Engineer: The target is an FHA domain-containing protein from Pseudonocardia, possibly a single domain of it: MQQRPSAEHTLFVQTLAGSATFGPKEGREVLFGRNRPLVHLTLGEDDPQVSREHGRLRFTGGRWWLSNSGRTGIRFPAGTELRPGGEPVPVPPGYTLVTVLGSPGREHALEVRVSGPDRVRPLPRHDDSTRVPRPWPLDGDERLAALALARRYLQNDPRPAPQSWRQVSDEMQQADPGGGWTHRRAEHTVRAIRERLSAAGVAGLLASEIEPPVGNRLNENLVAELIRTNTVTEPDLDELDREPG
The starting binder is a nanobody: DVQLVESGGGLVQPGGSLRLSCAASGRRFSSLLFGWFRQAPGKAREFVVAIGRHTRFEDAVSLEGRFTISRDNAKNTVYLQINSLRPEDTAVYYCASLELFNRGSALLPELYDYWGQGTLVTVSS

The predicted pose of the binder on its target:
Amino acid sequence: MQQRPSAEHTLFVQTLAGSATFGPKEGREVLFGRNRPLVHLTLGEDDPQVSREHGRLRFTGGRWWLSNSGRTGIRFPAGTELRPGGEPVPVPPGYTLVTVLGSPGREHALEVRVSGPDRVRPLPRHDDSTRVPRPWPLDGDERLAALALARRYLQNDPRPAPQSWRQVSDEMQQADPGGGWTHRRAEHTVRAIRERLSAAGVAGLLASEIEPPVGNRLNENLVAELIRTNTVTEPDLDELDREPG
Amino acid sequence: DVQLVESGGGLVQPGGSLRLSCAASGRRFSSLLFGWFRQAPGKAREFVVAIGRHTRFEDAVSLEGRFTISRDNAKNTVYLQINSLRPEDTAVYYCASLELFNRGSALLPELYDYWGQGTLVTVSS
């Protein structure tokens, strides 16, 4: 965690494989891509559509430049996409989320921060994994339900299982006393997650996809997907356990 | 179909403080993520801070410790406390909300669903 001012133009970069800091040196190149031995920052290691050496950040002329030498696009904020072989684009001071496009439905984040004139330069906020598909977006009620459902997995129970609907609803009610949470409403909330993710291509989230007996299989499959994608993580349990006021 | 109305902007002296408010209506307030953004003249809109149910999402600007976000679910209101104001904090401040979110999406203005009209903060030099 960066805890003191850094020199102007310091590059802070974060992927699933970790974070790194690079000072501004004319001609310095920071490589990223799928092939760990070839690059400084690994991303998309299990995604064959991410190139072995997909791109680079190069410091020259007083700024960092992003280039794409891969086979797929790199999405830059404000609607800009850097095509394979396209002209390098400057990385502005501050935070930039760079997205390497991978296999269908897969995108890989490269969080980039360049220190500016104010010299206050924290590291990127969290360990968003680029070796794992992007976290699924959920609304606030869905996040509470997902966290409660997954609690035993997130707390490293040696024999984890999805929590019961009573446990889920009780925990949601504690976290949101005004929400009127019943086990039926908690179940409906989780079902909405399963249906939306199923429509987006995640297998095993509908009863018709499971060999009988279905049992707790739908919820087990959901929790596995949410954890695999870092949609919910152990620190996120604060959203569920923090007492109001 | 979420409406956001900011208030509390104004002219302040350097070193002063302001509290901005964002009143929200339309959808269930407690299920939304809220963010504050700002835009100085001639510059791109930038992220200041965001809050989910309890978790705060911060960036280099917010990490100076001068910006504190909070929410009051009973009043359907989000607040931004700005302390130790500097001339470079002069900007229009926007409240925004996001219905479906993950950690990365809270930082990106293009992903927010609803925006307020903004409130101007001017810090005299």

Analyst: Structures and outcomes alike are computed, judged from scores of modelled interfaces; no experiment has measured them.

Engineer: Trial 1 is R28H + R53L + E99P, one swap in each CDR, numbering straight along the chain. How does it fare?

Analyst: It is predicted to be strongly deleterious, so the running best stays the starting design. There, the binder's R28 and R53 both form salt bridges with the target's D141 and D176. R53 also packs on L144 and hydrogen-bonds to the backbone of G140, while E99 only grazes L138 and D139. With the swaps, the model finds no placement it can trust. Leucine carries no charge and histidine often little, so lost pairing with the acids is a likely reason, though the swaps can't be separated.

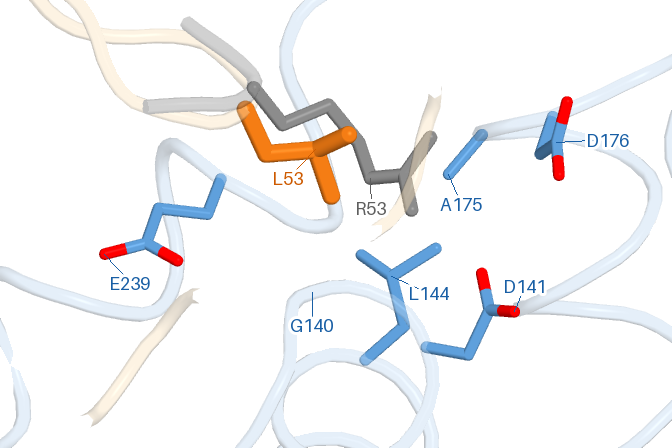
R53L, with the old side chain in gray, the new one in orange and target residues in blue, including G140, D141, L144 and D176. Dashes in these pictures mark polar contacts in a single prediction; the text counts only contacts that most of the models share.

Engineer: Trial 2 moves to CDR3 with L100D + F101M. What happens?

Analyst: The pair is predicted to be far more harmful than harmless, and the running best is unchanged. Before, L100 packs on the target's P137, L138, D139 and R196. F101 packs on D139, G140 and R143, and its backbone pairs with that of L138. Afterwards no reliable pose emerges. Aspartate would bring a negative charge close to the target's D139, which probably hurts, but F101M may contribute as much.

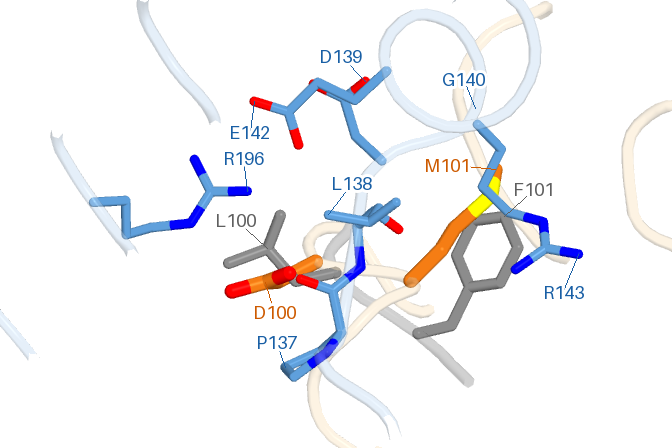
L100D and F101M, drawn with target residues including P137, L138, D139, R143 and R196.

Engineer: Trial 3 is L100I + L107Q + L108Q, all in CDR3. Does a gentler change at 100 matter?

Analyst: The trial is predicted to be deleterious, plainly though not drastically, so it is not kept. I100 still packs on the target's P137 and L138 but loses D139 and R196, and the pose shifts. Positions 107 and 108 have no steady target contact before or after. The visible loss is therefore at 100, perhaps because isoleucine's shape fills the site less well, but the glutamines can't be cleared.

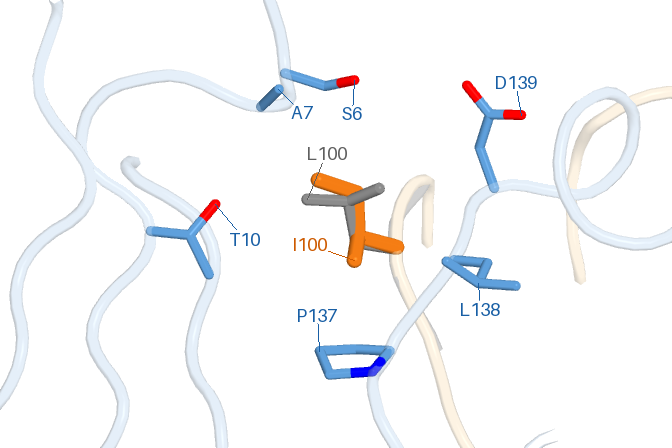
L100I, with target residues including P137, L138 and D139.

Engineer: Trial 4 is a single swap in CDR3, E99F. What does an aromatic do there?

Analyst: It is predicted to be harmful, again plainly, and E99 stays. The glutamate merely brushes the target's L138 and D139, whereas F99 packs on D139 as the pose shifts. More contact doesn't mean a better prediction here; a greasy ring against a charged aspartate is likely a poor match.

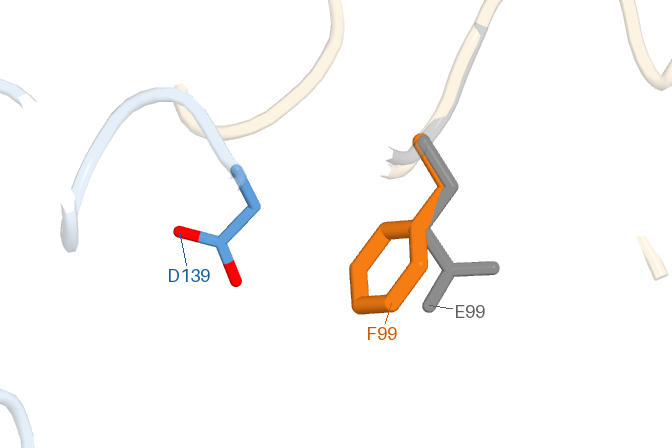
E99F beside the target's D139.

Engineer: Trial 5 joins R53K and E58Q in CDR2 with L100F in CDR3. All three look fairly conservative. Are they?

Analyst: Not by this prediction: together they are strongly deleterious, and the running best holds. R53 loses its modelled salt bridges with the target's D141 and D176, and L100 its packing around P137 and L138, because no dependable pose remains. E58 had no steady contact to lose. Lysine keeps the positive charge, so charge alone doesn't explain the result, and the contacts don't say which swap is responsible.

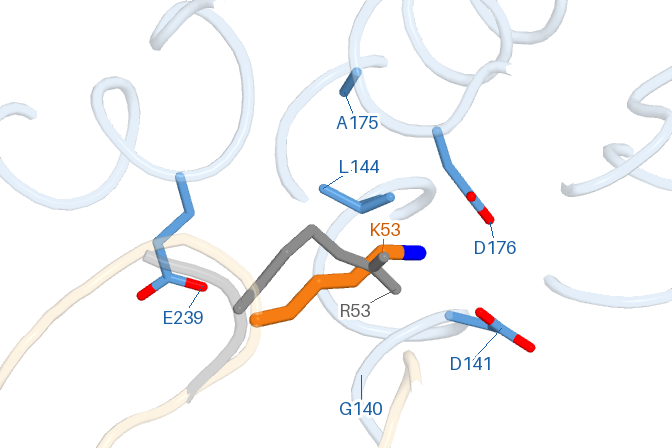
R53K, with target residues including G140, D141, L144 and D176.

Engineer: Trial 6 is F101L alone, in CDR3. Can leucine stand in for phenylalanine?

Analyst: It is predicted to be severely harmful, so F101 remains. Since nothing else changes, the effect belongs to this swap. F101 had packed on the target's D139, G140 and R143, with its backbone bonded to L138's; with leucine, the model can't place the binder with confidence. Leucine is greasy but lacks a flat aromatic ring, which is probably what the site misses.

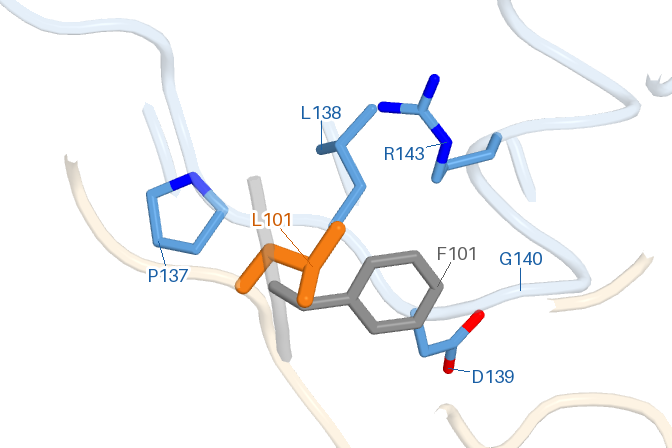
F101L, with the target's P137, L138, D139, G140 and R143.

Engineer: Trial 7 repeats F101L and adds D59E in CDR2. Does the company change anything?

Analyst: The outcome is again predicted to be strongly deleterious, and neither swap is carried forward. D59 has no steady target contact in the running best, and D59E keeps the same charge. It doesn't rescue the loss already seen with F101L alone, and its own effect remains hidden.

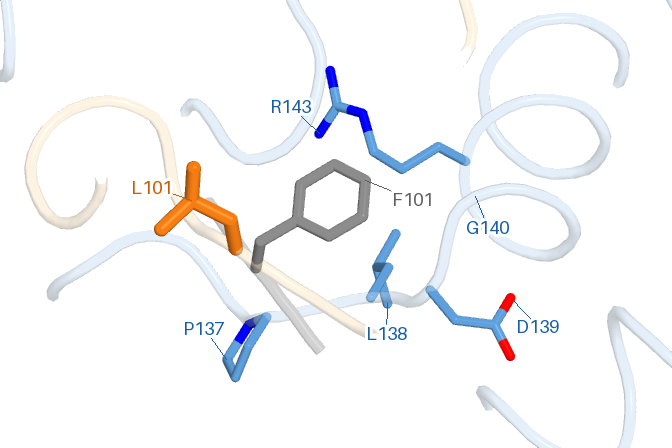
F101L in the D59E background, with the target's P137, L138, D139, G140 and R143.

Engineer: Trial 8 trims three CDR3 side chains: L100G + F101V + R103S. What follows?

Analyst: A heavily harmful outcome is predicted, leaving the running best as it was. L100 and F101 lose their packing, and R103 its salt bridge with the target's D236, as the modelled pose becomes unreliable. Glycine has no side chain to pack and serine no charge to pair, so lost contact is a fair inference, with the blame shared among the swaps.

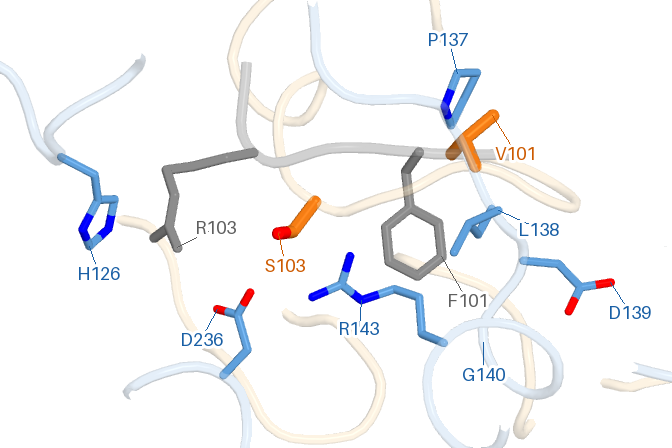
F101V and R103S, with target residues including L138, D139, R143 and D236.

Engineer: Trial 9 puts tyrosine at both neighbors, L100Y + F101Y. Does the pocket accept them?

Analyst: The pair is predicted to be neutral, so the running best is not replaced. Y100 still packs on the target's P137, L138, D139 and R196. Y101 still packs on D139, G140 and R143 and keeps the backbone bond with L138. The pose shifts, bringing the binder's E99 near D139, like charge to like. Both tyrosines are large and aromatic, which probably lets them preserve the packing.

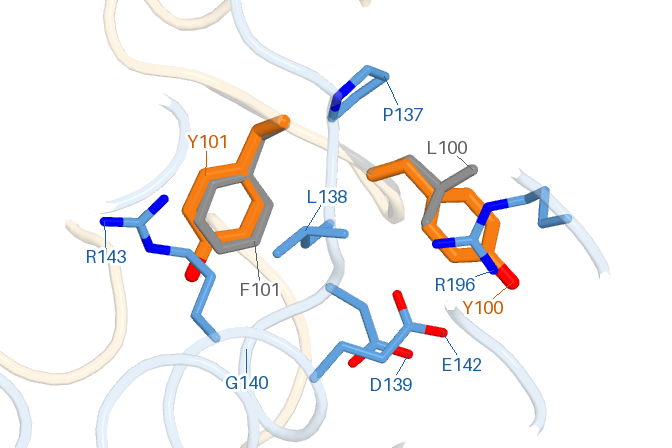
L100Y and F101Y, with target residues including P137, L138, D139, R143 and R196.

Engineer: Trial 10 is F101W + G104L, both in CDR3. How does the larger ring do?

Analyst: Together the swaps are predicted to be beneficial, and both enter the running best. W101 keeps every listed contact of F101, including the backbone bond with the target's L138. L104 packs on Q14, where glycine had no steady contact. Added nonpolar surface is a plausible reason, but the trial can't divide the credit.

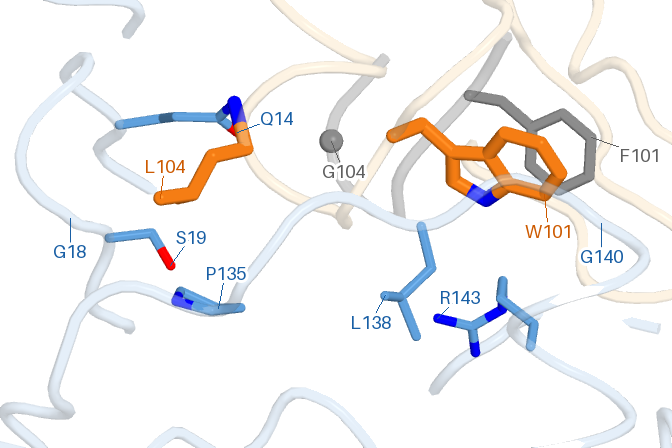
F101W and G104L, with target residues including Q14, L138, G140 and R143.

Engineer: Trial 11 reverses a charge in CDR3, E99K, on that new design. What is the effect?

Analyst: It is predicted to be helpful, so K99 joins the running best. K99 itself still only skims the target's L138 and D139. As the pose shifts, though, R103 gains a salt bridge with E111, and L104 gains packing on T15 and L16. Replacing a negative charge near the acidic D139 with a positive one probably eases repulsion.

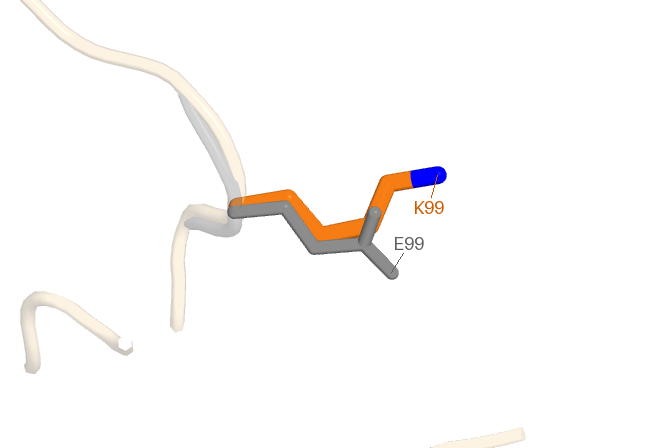
E99K, with no target residue close enough to be drawn.

Engineer: Trial 12 combines R28H + S30Y in CDR1 with T55K in CDR2. Where does that lead?

Analyst: To a strongly deleterious prediction, and none of the three is kept. K55 gains a salt bridge with the target's D236, where T55 had just touched E239. But H28 loses R28's salt bridges with D141 and D176, and Y30 loses the slight contact S30 had with those acids. The new charge pair apparently doesn't make up for what CDR1 gives up, although the swaps remain entangled.

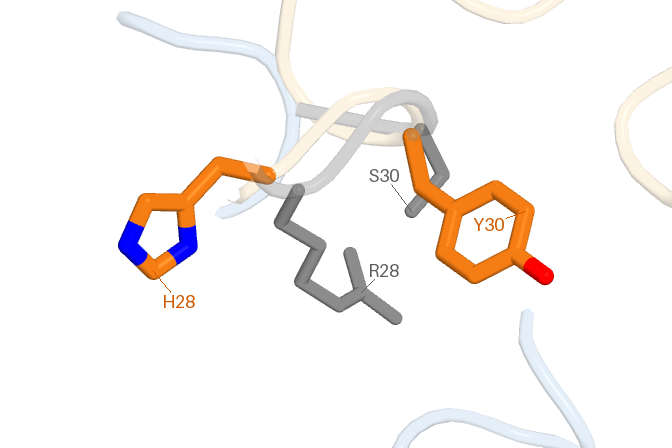
R28H and S30Y, with no target residue close enough to be drawn.

Engineer: Trial 13 is R53K in CDR2 with L100Y + L107Y in CDR3. What becomes of this mix?

Analyst: It is predicted to be beneficial, and all three swaps go into the running best. K53 keeps the salt bridges with the target's D141 and D176 and packs on G140, L144 and D176, but gives up the hydrogen bond to G140's backbone. Y100 retains L100's packing, and Y107 still packs on L97. The shifted pose costs R28 its bridges with D141 and D176, while K99 gains one with D139. H54 now packs on L144 and bonds to A175's backbone. Retained charge and packing fit the result, but no single swap earns the credit.

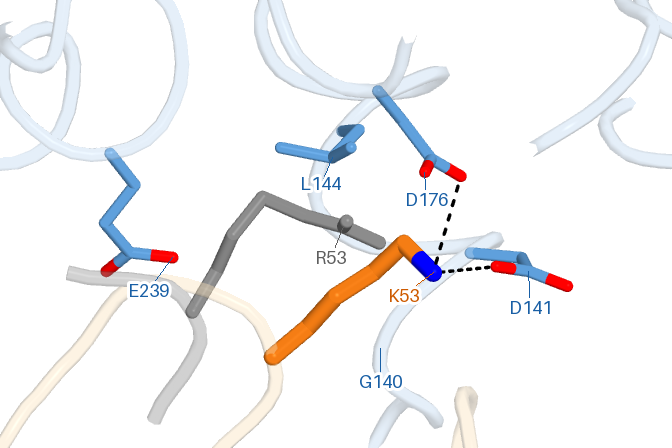
R53K, with target residues including G140, D141, L144 and D176.

Engineer: Trial 14 is S31N in CDR1 plus Y100R + S105A in CDR3. Does arginine find partners?

Analyst: It does, yet the trial is predicted to be strongly harmful and is dropped. R100 forms a salt bridge with the target's D236, bonds to N230's backbone and packs on T233. The binder adopts a different pose, however, losing Y100's packing around P137 and L138 and S31's backbone bond with G140. N31 scarcely meets P235, and A105 loses S105's faint touch on L16. New polar contacts probably don't repay the lost packing; which swap drives the move is unclear.

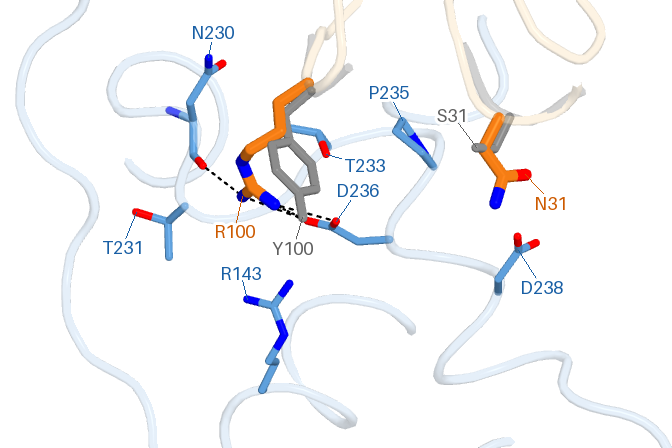
S31N and Y100R, with target residues including N230, T233, P235 and D236.

Engineer: Trial 15 is K99H alone, in CDR3. Does histidine serve as well as lysine?

Analyst: It is predicted to be neutral, so K99 stays. The lysine's salt bridge with the target's D139 gives way to histidine packing on the same residue, with a shift in pose. Histidine can be partly charged as well as aromatic, which may be why little is lost.

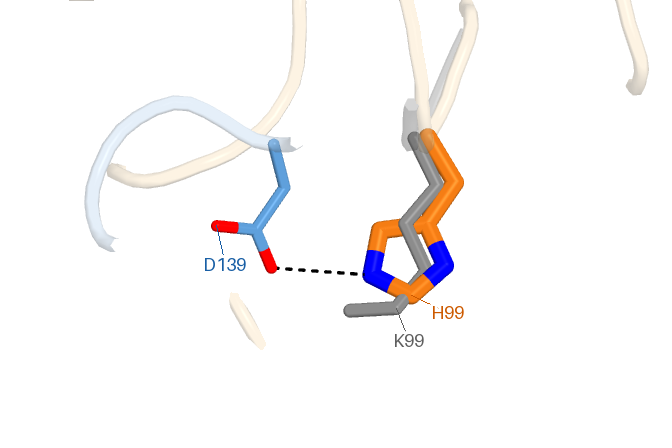
K99H beside the target's D139.

Engineer: Trial 16 is E58A, alone in CDR2. Does removing that charge count?

Analyst: The swap is predicted to be harmless, neither gain nor loss, and E58 remains. This side chain has no steady target contact before or after, so the flat result is unsurprising even though the pose shifts.

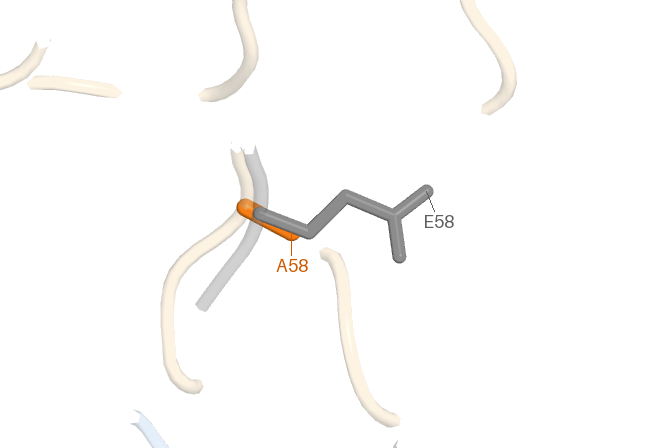
E58A, with no target residue close enough to be drawn.

Engineer: Which design stands as the overall best?

Analyst: The one from trial 13, predicted to be far better than the start. It carries R53K, E99K, L100Y, F101W, G104L and L107Y: DVQLVESGGGLVQPGGSLRLSCAASGRRFSSLLFGWFRQAPGKAREFVVAIGKHTRFEDAVSLEGRFTISRDNAKNTVYLQINSLRPEDTAVYYCASLKYWNRLSAYLPELYDYWGQGTLVTVSS

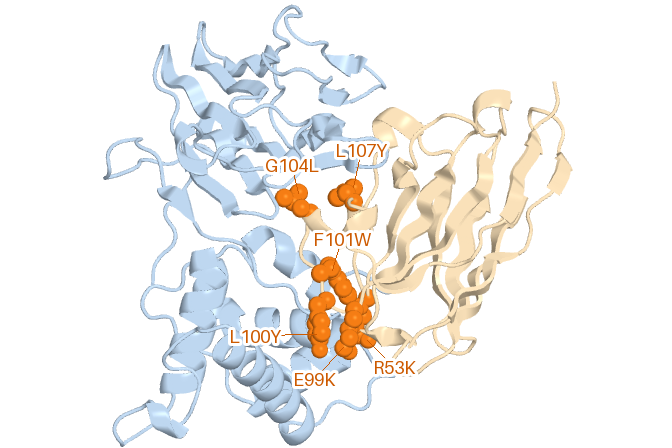
The whole complex, target in pale blue and binder in pale orange, with side chains that differ from the start as orange spheres.

Engineer: So what does this target want from a binder?

Analyst: The predictions favor a CDR3 that packs large side chains on the target's 137–143 stretch. Position 101 is the clearest case: leucine alone fails badly, tyrosine is tolerated alongside Y100, and tryptophan appears in a better design. It wants an aromatic there. Position 100 favors tyrosine or leucine; aspartate, glycine and arginine all sit in much poorer trials, though never alone.

Near the acids D139, D141 and D176, the predictions favor positive charge. K99 improves on glutamate, histidine roughly matches it, and phenylalanine is worse. Position 53 suits arginine or lysine, with lysine's record depending on its companions. R28 is best left alone, since histidine appears only in badly failing trials, always with other swaps. In the best design it pairs with D139.

Farther along CDR3, R103 pairs with D236, while L104 packs on Q14, T15, L16 and E111, so a charge at 103 and a greasy side chain at 104 look worth keeping. S31 and H54 also hold modelled hydrogen bonds. Position 58 offers little to gain. Above all, avoid trading the packing at 100 and 101 for small or newly charged side chains, even when a new salt bridge looks tempting.